# Reshaping an antibody Fv against a Streptosporangiales regulatory protein

The target, a regulatory protein from Streptosporangiales or possibly one domain of it: MRNIPVDLSALTFVCVSPPRPKLVNQETGEVKTDRNGQTVFTVGLSAADAMGRVDLLNVAVVGDQSVTIGEVVTPVGLVAFPWEAVLGGEKRWGVAYRADRIAPVSAVAPPPASASSGSSDSSAAAGVA

The starting Fv: VH: QVQLQQSGADLVRPGASVKLSCTASGFIFTSYEIHWVKQRPEQGLEWIGRINPYNGNTKYAPKFQDKATLTADTSSNTAYLQLSSLTSEDTAVYYCGRDDLLASWGQGTTLTVSS VL: DIVMTQSQKLMSTSVGDRVSITCKASQIILHLVAWYQQKPGQSPKPLIYLASIRHTGVPDRFTGSGSGTDFTLTINNVQSDDLADYFCLQFSPNSNTFGAGTKLELK

Modelled complex:
Amino acid sequence: MRNIPVDLSALTFVCVSPPRPKLVNQETGEVKTDRNGQTVFTVGLSAADAMGRVDLLNVAVVGDQSVTIGEVVTPVGLVAFPWEAVLGGEKRWGVAYRADRIAPVSAVAPPPASASSGSSDSSAAAGVA
Amino acid sequence: QVQLQQSGADLVRPGASVKLSCTASGFIFTSYEIHWVKQRPEQGLEWIGRINPYNGNTKYAPKFQDKATLTADTSSNTAYLQLSSLTSEDTAVYYCGRDDLLASWGQGTTLTVSS
Amino acid sequence: DIVMTQSQKLMSTSVGDRVSITCKASQIILHLVAWYQQKPGQSPKPLIYLASIRHTGVPDRFTGSGSGTDFTLTINNVQSDDLADYFCLQFSPNSNTFGAGTKLELK
Repeated sequence: MRNIPVDLSALTFVCVSPPRPKLVNQETGEVKTDRNGQTVFTVGLSAADAMGRVDLLNVAVVGDQSVTIGEVVTPVGLVAFPWEAVLGGEKRWGVAYRADRIAPVSAVAPPPASASSGSSDSSAAAGVA
Repeated sequence: QVQLQQSGADLVRPGASVKLSCTASGFIFTSYEIHWVKQRPEQGLEWIGRINPYNGNTKYAPKFQDKATLTADTSSNTAYLQLSSLTSEDTAVYYCGRDDLLASWGQGTTLTVSS
Repeated sequence: DIVMTQSQKLMSTSVGDRVSITCKASQIILHLVAWYQQKPGQSPKPLIYLASIRHTGVPDRFTGSGSGTDFTLTINNVQSDDLADYFCLQFSPNSNTFGAGTKLELK
């Protein structure tokens, strides 16, 4: 299955579940890590369209996210992963979601074309030329 | 199934402190925040605050910031609400709830503050 | 702080009627509004979340609607088992606030 980018332009996203470590096994509580050993988190989002229809998404993100219930957010780099499996002789399917980060709307960065000029780590603190 | 089992009714004197408990089962305790809600017949439902059992972080409604202390014990899957300097205004039913947008509630604990 | 106002404290109805219980926010808010049913001696039972989504097991005669400041719980074909108190709740990052409740009783 290929990754399907999600068009965000017509949707409003709100945090409805705070970041939680994603579990490999619900019974043991074992958390999922990425290839670099970083914890994968799940964030619950509502996605509302202009007609007021609301969908609920569980979005996986590497690393902790600083969001709380009620915040309007942008799931930067949101992709959908359709999956299909045969379990116990029956076909099962679903959609998994992943994002690069969950950003508060007021903190959303400018379009990527200018972002490569660099987030200098020290320039924000000074504010001076 | 998700269950939040709360401690039994309590009768306490004014000026005392009390610690109410909420024991979780049917889900991973450290994966969900626990909310506390106060209910009085004439005052309705009031949100007290929430606690993250994973890291102990808390948030309180301003009204309860000096009244309530929230703690959690991950070894017993139990969240606690401590109320200090009790007055008759603290006589109420207290509920715990899970951060599933408060879809999961405990059965409530009746606290009576009386001389 | 966001105040949720349920202007009717008591509503009288008959079995089979359609009832609308309203909740008004003191400012424009997001769709993070829930509705609960509560009977004497019981904890609140969830009915509606995110303004319009029914919880699992809730009969479809219960519907939620609204946006901005005005939110409504509608009960179609009222049953005697629906006679209870009904509360709205809003979620925001800094606090959660409840409506004062509306009691539904028989005429």

Binder residues carry a VH or VL label, and all others belong to the target. Numbering runs sequentially along each chain, without an antibody numbering scheme. Every structure and outcome here is computed, and none rests on a measurement.

The site combines strands and loops. At the start, VH lies along the loop carrying Pro18, Arg20 and Leu23, where VH Asp99 forms a salt bridge with Arg20. VL covers a largely nonpolar strand surface of Val14, Val16, Val54 and Leu56, with Ser46 among them, and reaches the loop from Ile69 to Val72. This Fv is our first working design.

## Step 1

Changing VH isoleucine 28 to phenylalanine, VL leucine 32 to aspartate and VL proline 93 to valine is a large predicted loss for binding.

The variant cannot be placed reliably, so we have only the old contacts. VH Ile28 rests on Leu23 and Gln26, VL Pro93 on Gly70 and Glu71, and VL Leu32 on Val14, Val16 and Ile69. Burying a carboxylate in that last, greasy patch is the likeliest problem, though it is not tested alone. We keep the starting design.

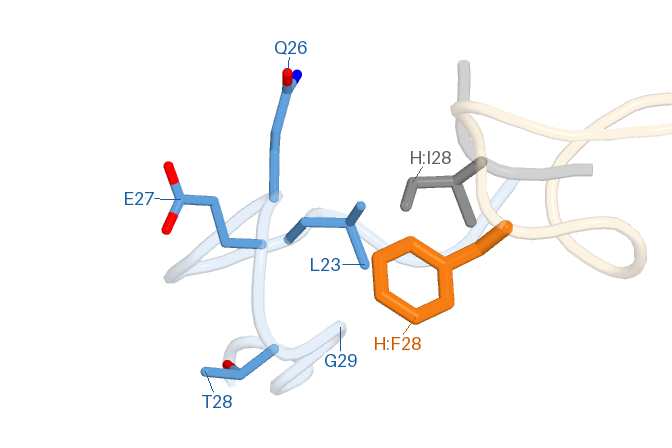
VH isoleucine 28 to phenylalanine near Leu23 and Gln26, with the old side chain gray, the new one orange and target residues blue. Here and below, any dashes link polar atoms that lie close in one sampled model; a bond that most other predictions lack is treated as absent in the text.

## Step 2

The predicted consequence of changing VH serine 31 to phenylalanine and VH tyrosine 54 to arginine is stronger binding.

VH Phe31 keeps the serine's backbone hydrogen bond and packing with Arg20, and its ring extends onto Pro21 and Leu23. Where VH Tyr54 had no stable contact, the arginine forms a salt bridge with Asp64. VH Asp99 also adds a backbone hydrogen bond with Arg20. Either change could account for the gain, and both enter the working design.

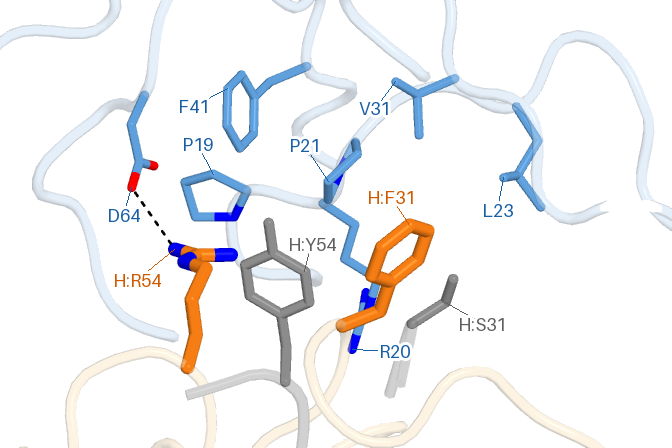
VH serine 31 to phenylalanine and VH tyrosine 54 to arginine, with Arg20, Pro21, Leu23 and Asp64.

## Step 3

After changing VH aspartate 99 to glutamate and VL histidine 31 to asparagine, predicted affinity is reduced.

The longer acid still reaches Pro18 and pairs with Arg20, but the backbone hydrogen bond goes. VL His31 hydrogen-bonds to Ser46 and packs against Val54, whereas asparagine merely grazes Val54. The imidazole probably suits this partly polar spot by offering both a bonding group and a flat face. Neither change is kept.

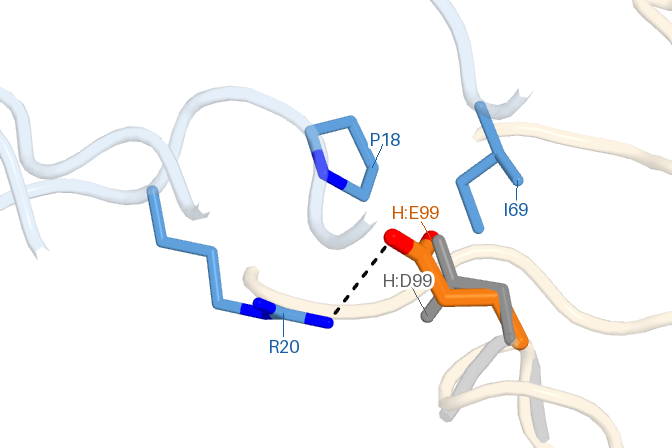
VH aspartate 99 to glutamate near Pro18 and Arg20, with the old binder overlaid on the new pose.

## Step 4

For VH arginine 54 to tryptophan together with VL leucine 50 to phenylalanine, the computed verdict on binding is strongly unfavorable.

No dependable pose emerges. Tryptophan cannot replace the charge that pairs with Asp64, and a rigid ring may fit poorly where VL Leu50 meets Val16 and Leu56. The working design stands.

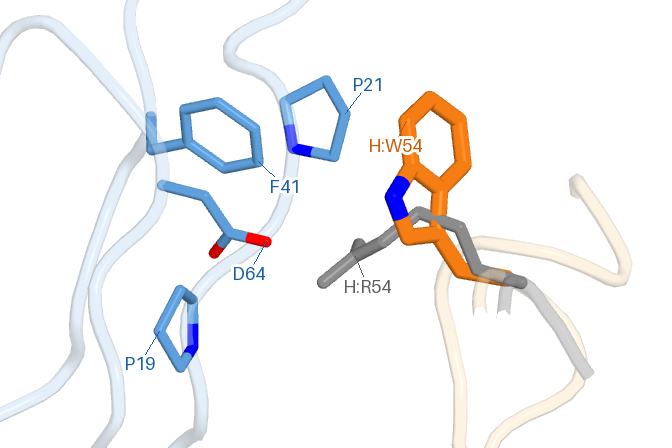
VH arginine 54 to tryptophan near Pro21, Phe41 and Asp64, with the variant overlaid on the earlier pose.

## Step 5

Changing VH isoleucine 28 to threonine, VH phenylalanine 31 to tyrosine and VL leucine 50 to phenylalanine is a large loss for predicted binding.

Again the placement is uncertain. Both VH changes add a hydroxyl to side chains that pack against Leu23. VL Phe50 is shared with step 4, which makes it a suspect without isolating it. All are discarded.

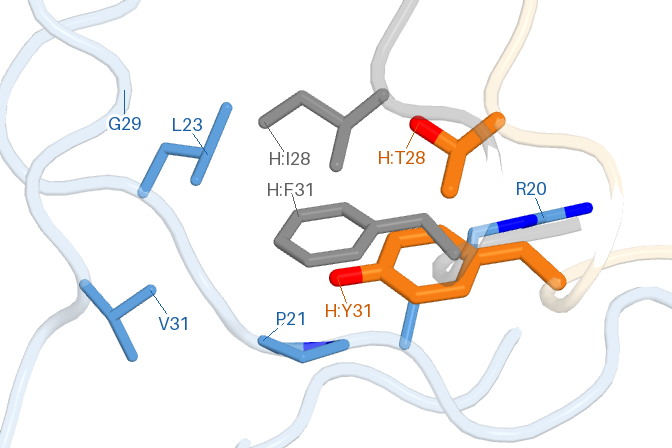
VH phenylalanine 31 to tyrosine and VH isoleucine 28 to threonine, with Arg20, Pro21 and Leu23.

## Step 6

The expected consequence of changing VH arginine 54 to tyrosine and VL leucine 32 to phenylalanine is much weaker binding.

The model finds no convincing complex. The reversion removes the partner for Asp64, but the starting design docked with that tyrosine, so suspicion also falls on VL Phe32. Taken with step 1, this suggests that the patch of Val14, Val16 and Ile69 prefers a medium-sized aliphatic residue. We keep the working design.

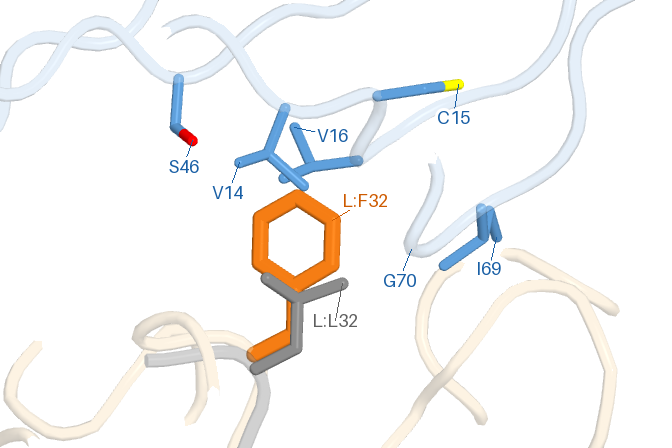
VL leucine 32 to phenylalanine near Val14, Val16 and Ile69, with the variant overlaid on the earlier pose.

## Step 7

With VH asparagine 52 changed to tyrosine and VL alanine 51 to arginine, predicted affinity is improved.

Neither old residue holds a lasting contact. VH Tyr52 packs on Pro18 and Pro19 and hydrogen-bonds to the Pro19 backbone; prolines make good partners for aromatic rings. VL Arg51 reaches the backbone of Gly52. VH Arg54 also settles against Pro21 and Phe41, and VH Glu33 against Pro18. These gains apparently outweigh some lost packing on Ile69 and Val14 and the lost backbone bond of VH Asp99. Both changes are carried forward.

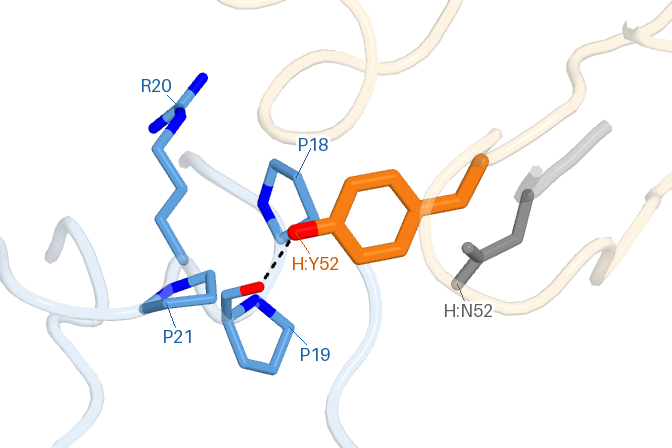
VH asparagine 52 to tyrosine beside Pro18, Pro19, Arg20 and Pro21.

## Step 8

Taking VH glutamate 33 to tryptophan and VL serine 92 to arginine, the predicted effect on binding is unfavorable.

The larger residues find nothing new: VH Trp33 packs on Pro18 as glutamate did, and VL Arg92, like serine, only skims Ile69 and Gly70. VL gains some packing on Val16 and Leu56, but VH Tyr52 loses its packing on both prolines, perhaps crowded by the indole. The pair is dropped.

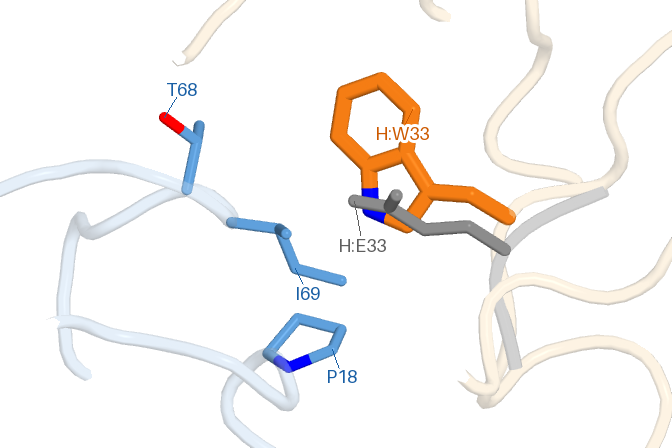
VH glutamate 33 to tryptophan, with Pro18, Thr68 and Ile69.

## Step 9

Changing VH phenylalanine 31 to glycine and VL isoleucine 29 to valine is a predicted loss for binding.

Glycine preserves the backbone bond to Arg20 but gives up the ring's packing on Arg20, Pro21 and Leu23, and VH Arg54 leaves Phe41. VL residue 29 makes no regular contact in either form, so the missing ring is the likelier cause. The working design is unchanged.

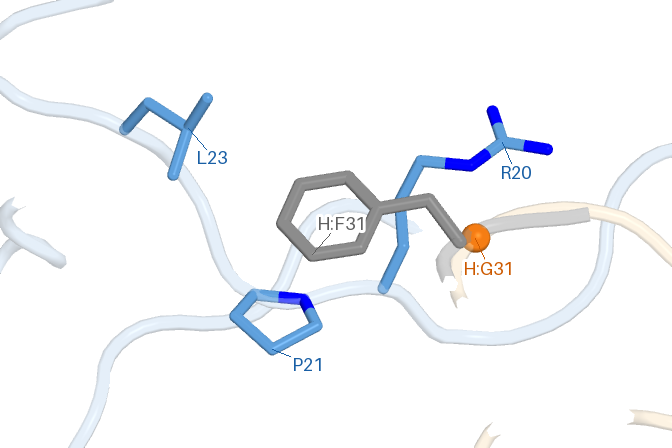
VH phenylalanine 31 to glycine, with Arg20, Pro21 and Leu23.

## Step 10

The modelled consequence of changing VH aspartate 99 to threonine, VL proline 93 to serine and VL asparagine 94 to glycine is strengthened binding.

VL Pro93 only packed against Gly70 and Glu71, and VL Asn94 made no firm contact. Now VL Ser93 and VL Gly94 form main-chain hydrogen bonds with the backbones of Gly70 and Ile69, respectively. Removing proline frees an amide, and glycine probably helps the loop adjust. VL Phe91 and VH Glu33 close onto Ile69, and VH Arg54 bonds to the Pro19 backbone.

VH Thr99 just brushes Ile69, giving up Pro18 and the Arg20 salt bridge, and VH Phe31 loses its backbone bond to Arg20. Those links appear dispensable in this setting. All three changes join the working design.

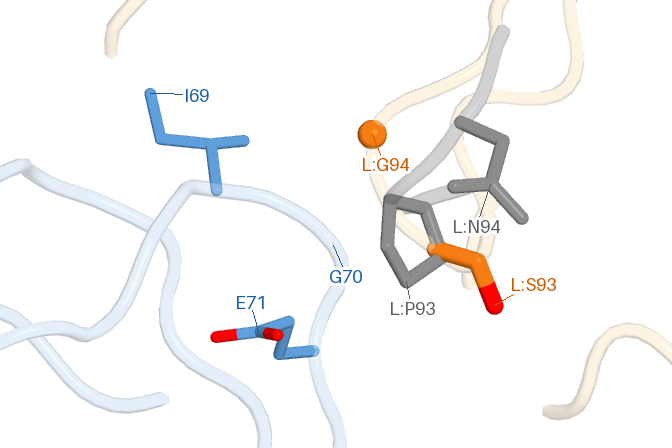
VL proline 93 to serine and VL asparagine 94 to glycine near Ile69, Gly70 and Glu71, with the old binder overlaid on the new pose.

## Step 11

After changing VH phenylalanine 31 to serine, VH arginine 54 to lysine and VH leucine 101 to isoleucine, expected affinity is sharply reduced.

Serine touches only Arg20. Lysine keeps the Asp64 salt bridge but loses the Pro19 hydrogen bond and the packing on Pro21 and Phe41, suggesting that arginine's flat guanidinium offers more than charge. VH Ile101 gains a contact with Leu56, yet VL Phe91 and VL Gly94 both let go of Ile69. None of this is kept.

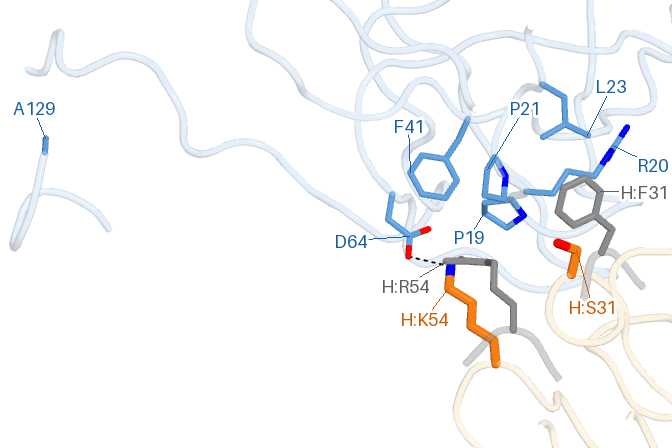
VH arginine 54 to lysine and VH phenylalanine 31 to serine, with Pro19, Arg20, Pro21, Leu23, Phe41 and Asp64.

## Step 12

For VH phenylalanine 31 to serine combined with VL histidine 31 to glycine, the binding prediction is strongly unfavorable.

Serine again leaves Pro21 and Leu23 uncovered, while glycine abandons the histidine's bond to Ser46 and its packing on Ala48 and Val54. Stripping a contact from each chain at once may explain the size of the drop. Both rings stay in the working design.

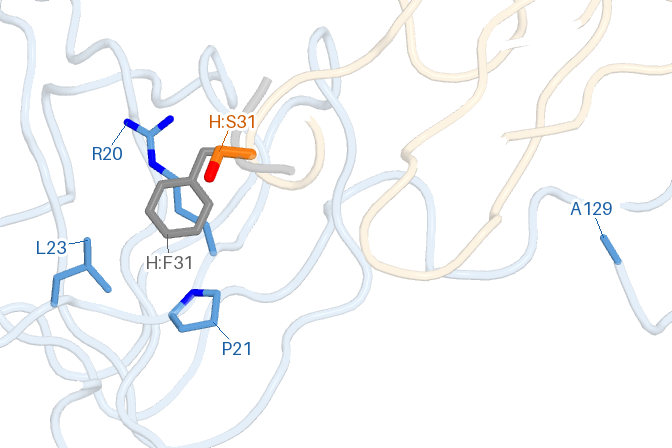
VH phenylalanine 31 to serine, with Arg20, Pro21 and Leu23.

## Step 13

Changing VH threonine 30 to leucine and VL leucine 30 to serine is a loss for computed binding.

VH residue 30 engages the target in neither form. VL Leu30 lightly touches Thr12, Val14 and Val72, and serine loses even that. The bond from VL Gly94 to Ile69 also disappears, which the local contacts do not explain. We set the pair aside.

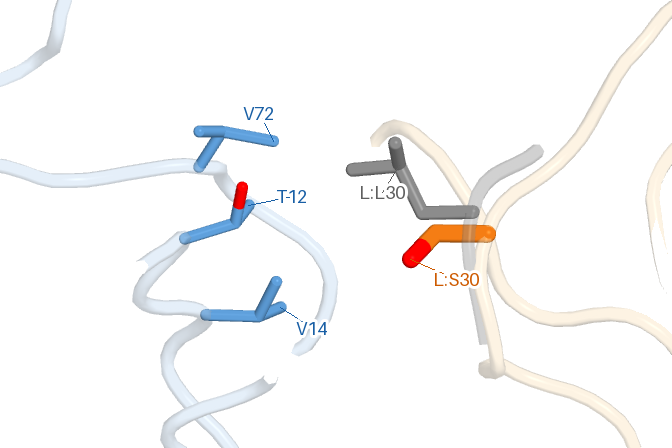
VL leucine 30 to serine, with Thr12, Val14 and Val72.

## Step 14

The predicted consequence of changing VL leucine 30 to alanine and VL leucine 50 to serine is weakened binding.

Alanine keeps faint contact with Val14 and Val72. VL Ser50 trades the leucine's packing on Ser46, Val54 and Leu56 for a hydrogen bond to Ser46. Although VL His31 gains contacts with Thr12 and Ser46, the new polar bonds probably fail to repay the lost nonpolar cover. Both leucines stay.

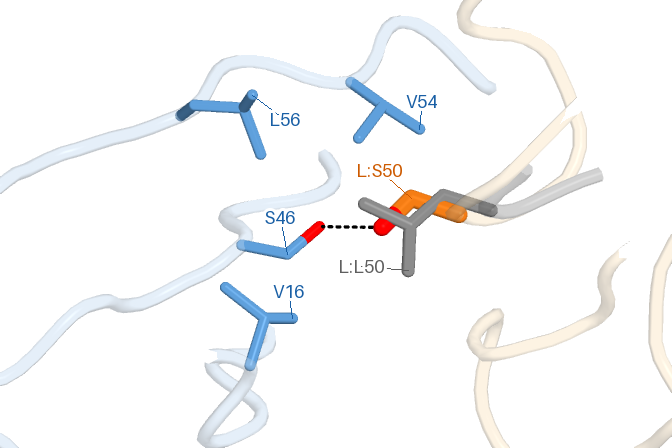
VL leucine 50 to serine, with Val16, Ser46, Val54 and Leu56.

## What this target wants

The best design is the one from step 10: VH: QVQLQQSGADLVRPGASVKLSCTASGFIFTFYEIHWVKQRPEQGLEWIGRIYPRNGNTKYAPKFQDKATLTADTSSNTAYLQLSSLTSEDTAVYYCGRTDLLASWGQGTTLTVSS VL: DIVMTQSQKLMSTSVGDRVSITCKASQIILHLVAWYQQKPGQSPKPLIYLRSIRHTGVPDRFTGSGSGTDFTLTINNVQSDDLADYFCLQFSSGSNTFGAGTKLELK

It carries VH Phe31, Tyr52, Arg54 and Thr99, and VL Arg51, Ser93 and Gly94. It is predicted to bind far better than the start, with a confidently modelled interface.

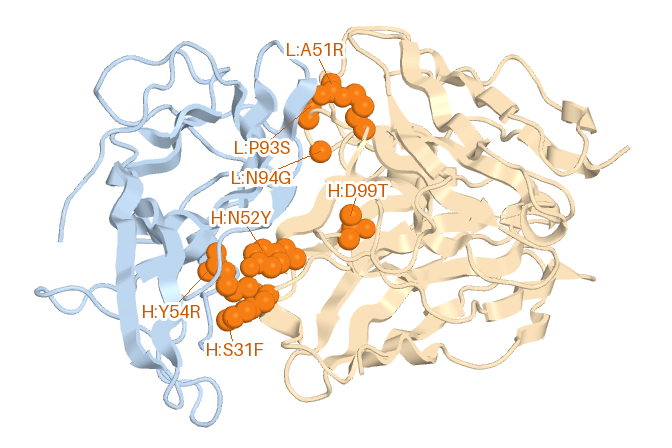
The whole final complex, with the target pale blue, the binder pale orange and side chains that differ from the start as orange spheres.

Since changes always come in groups, the preferences at single positions are inferences. Along Pro18 to Leu23, the predictions favor aromatic rings, phenylalanine at VH 31 and tyrosine at VH 52, with an arginine at VH 54 that packs against the target while pairing with Asp64. On the strands, they favor leucines at VL 32 and VL 50, histidine at VL 31 for Ser46, and an arginine at VL 51 long enough to reach Gly52. At Ile69 and Gly70, they favor small residues at VL 93 and VL 94 that allow backbone pairing, even with the Arg20 salt bridge given up.

The predictions argue against shrinking VH 31, VL 30 or VL 31, replacing VH Arg54 even with lysine, putting tryptophan at VH 33, and exchanging the leucines at VL 32 and VL 50 for aromatic or polar side chains.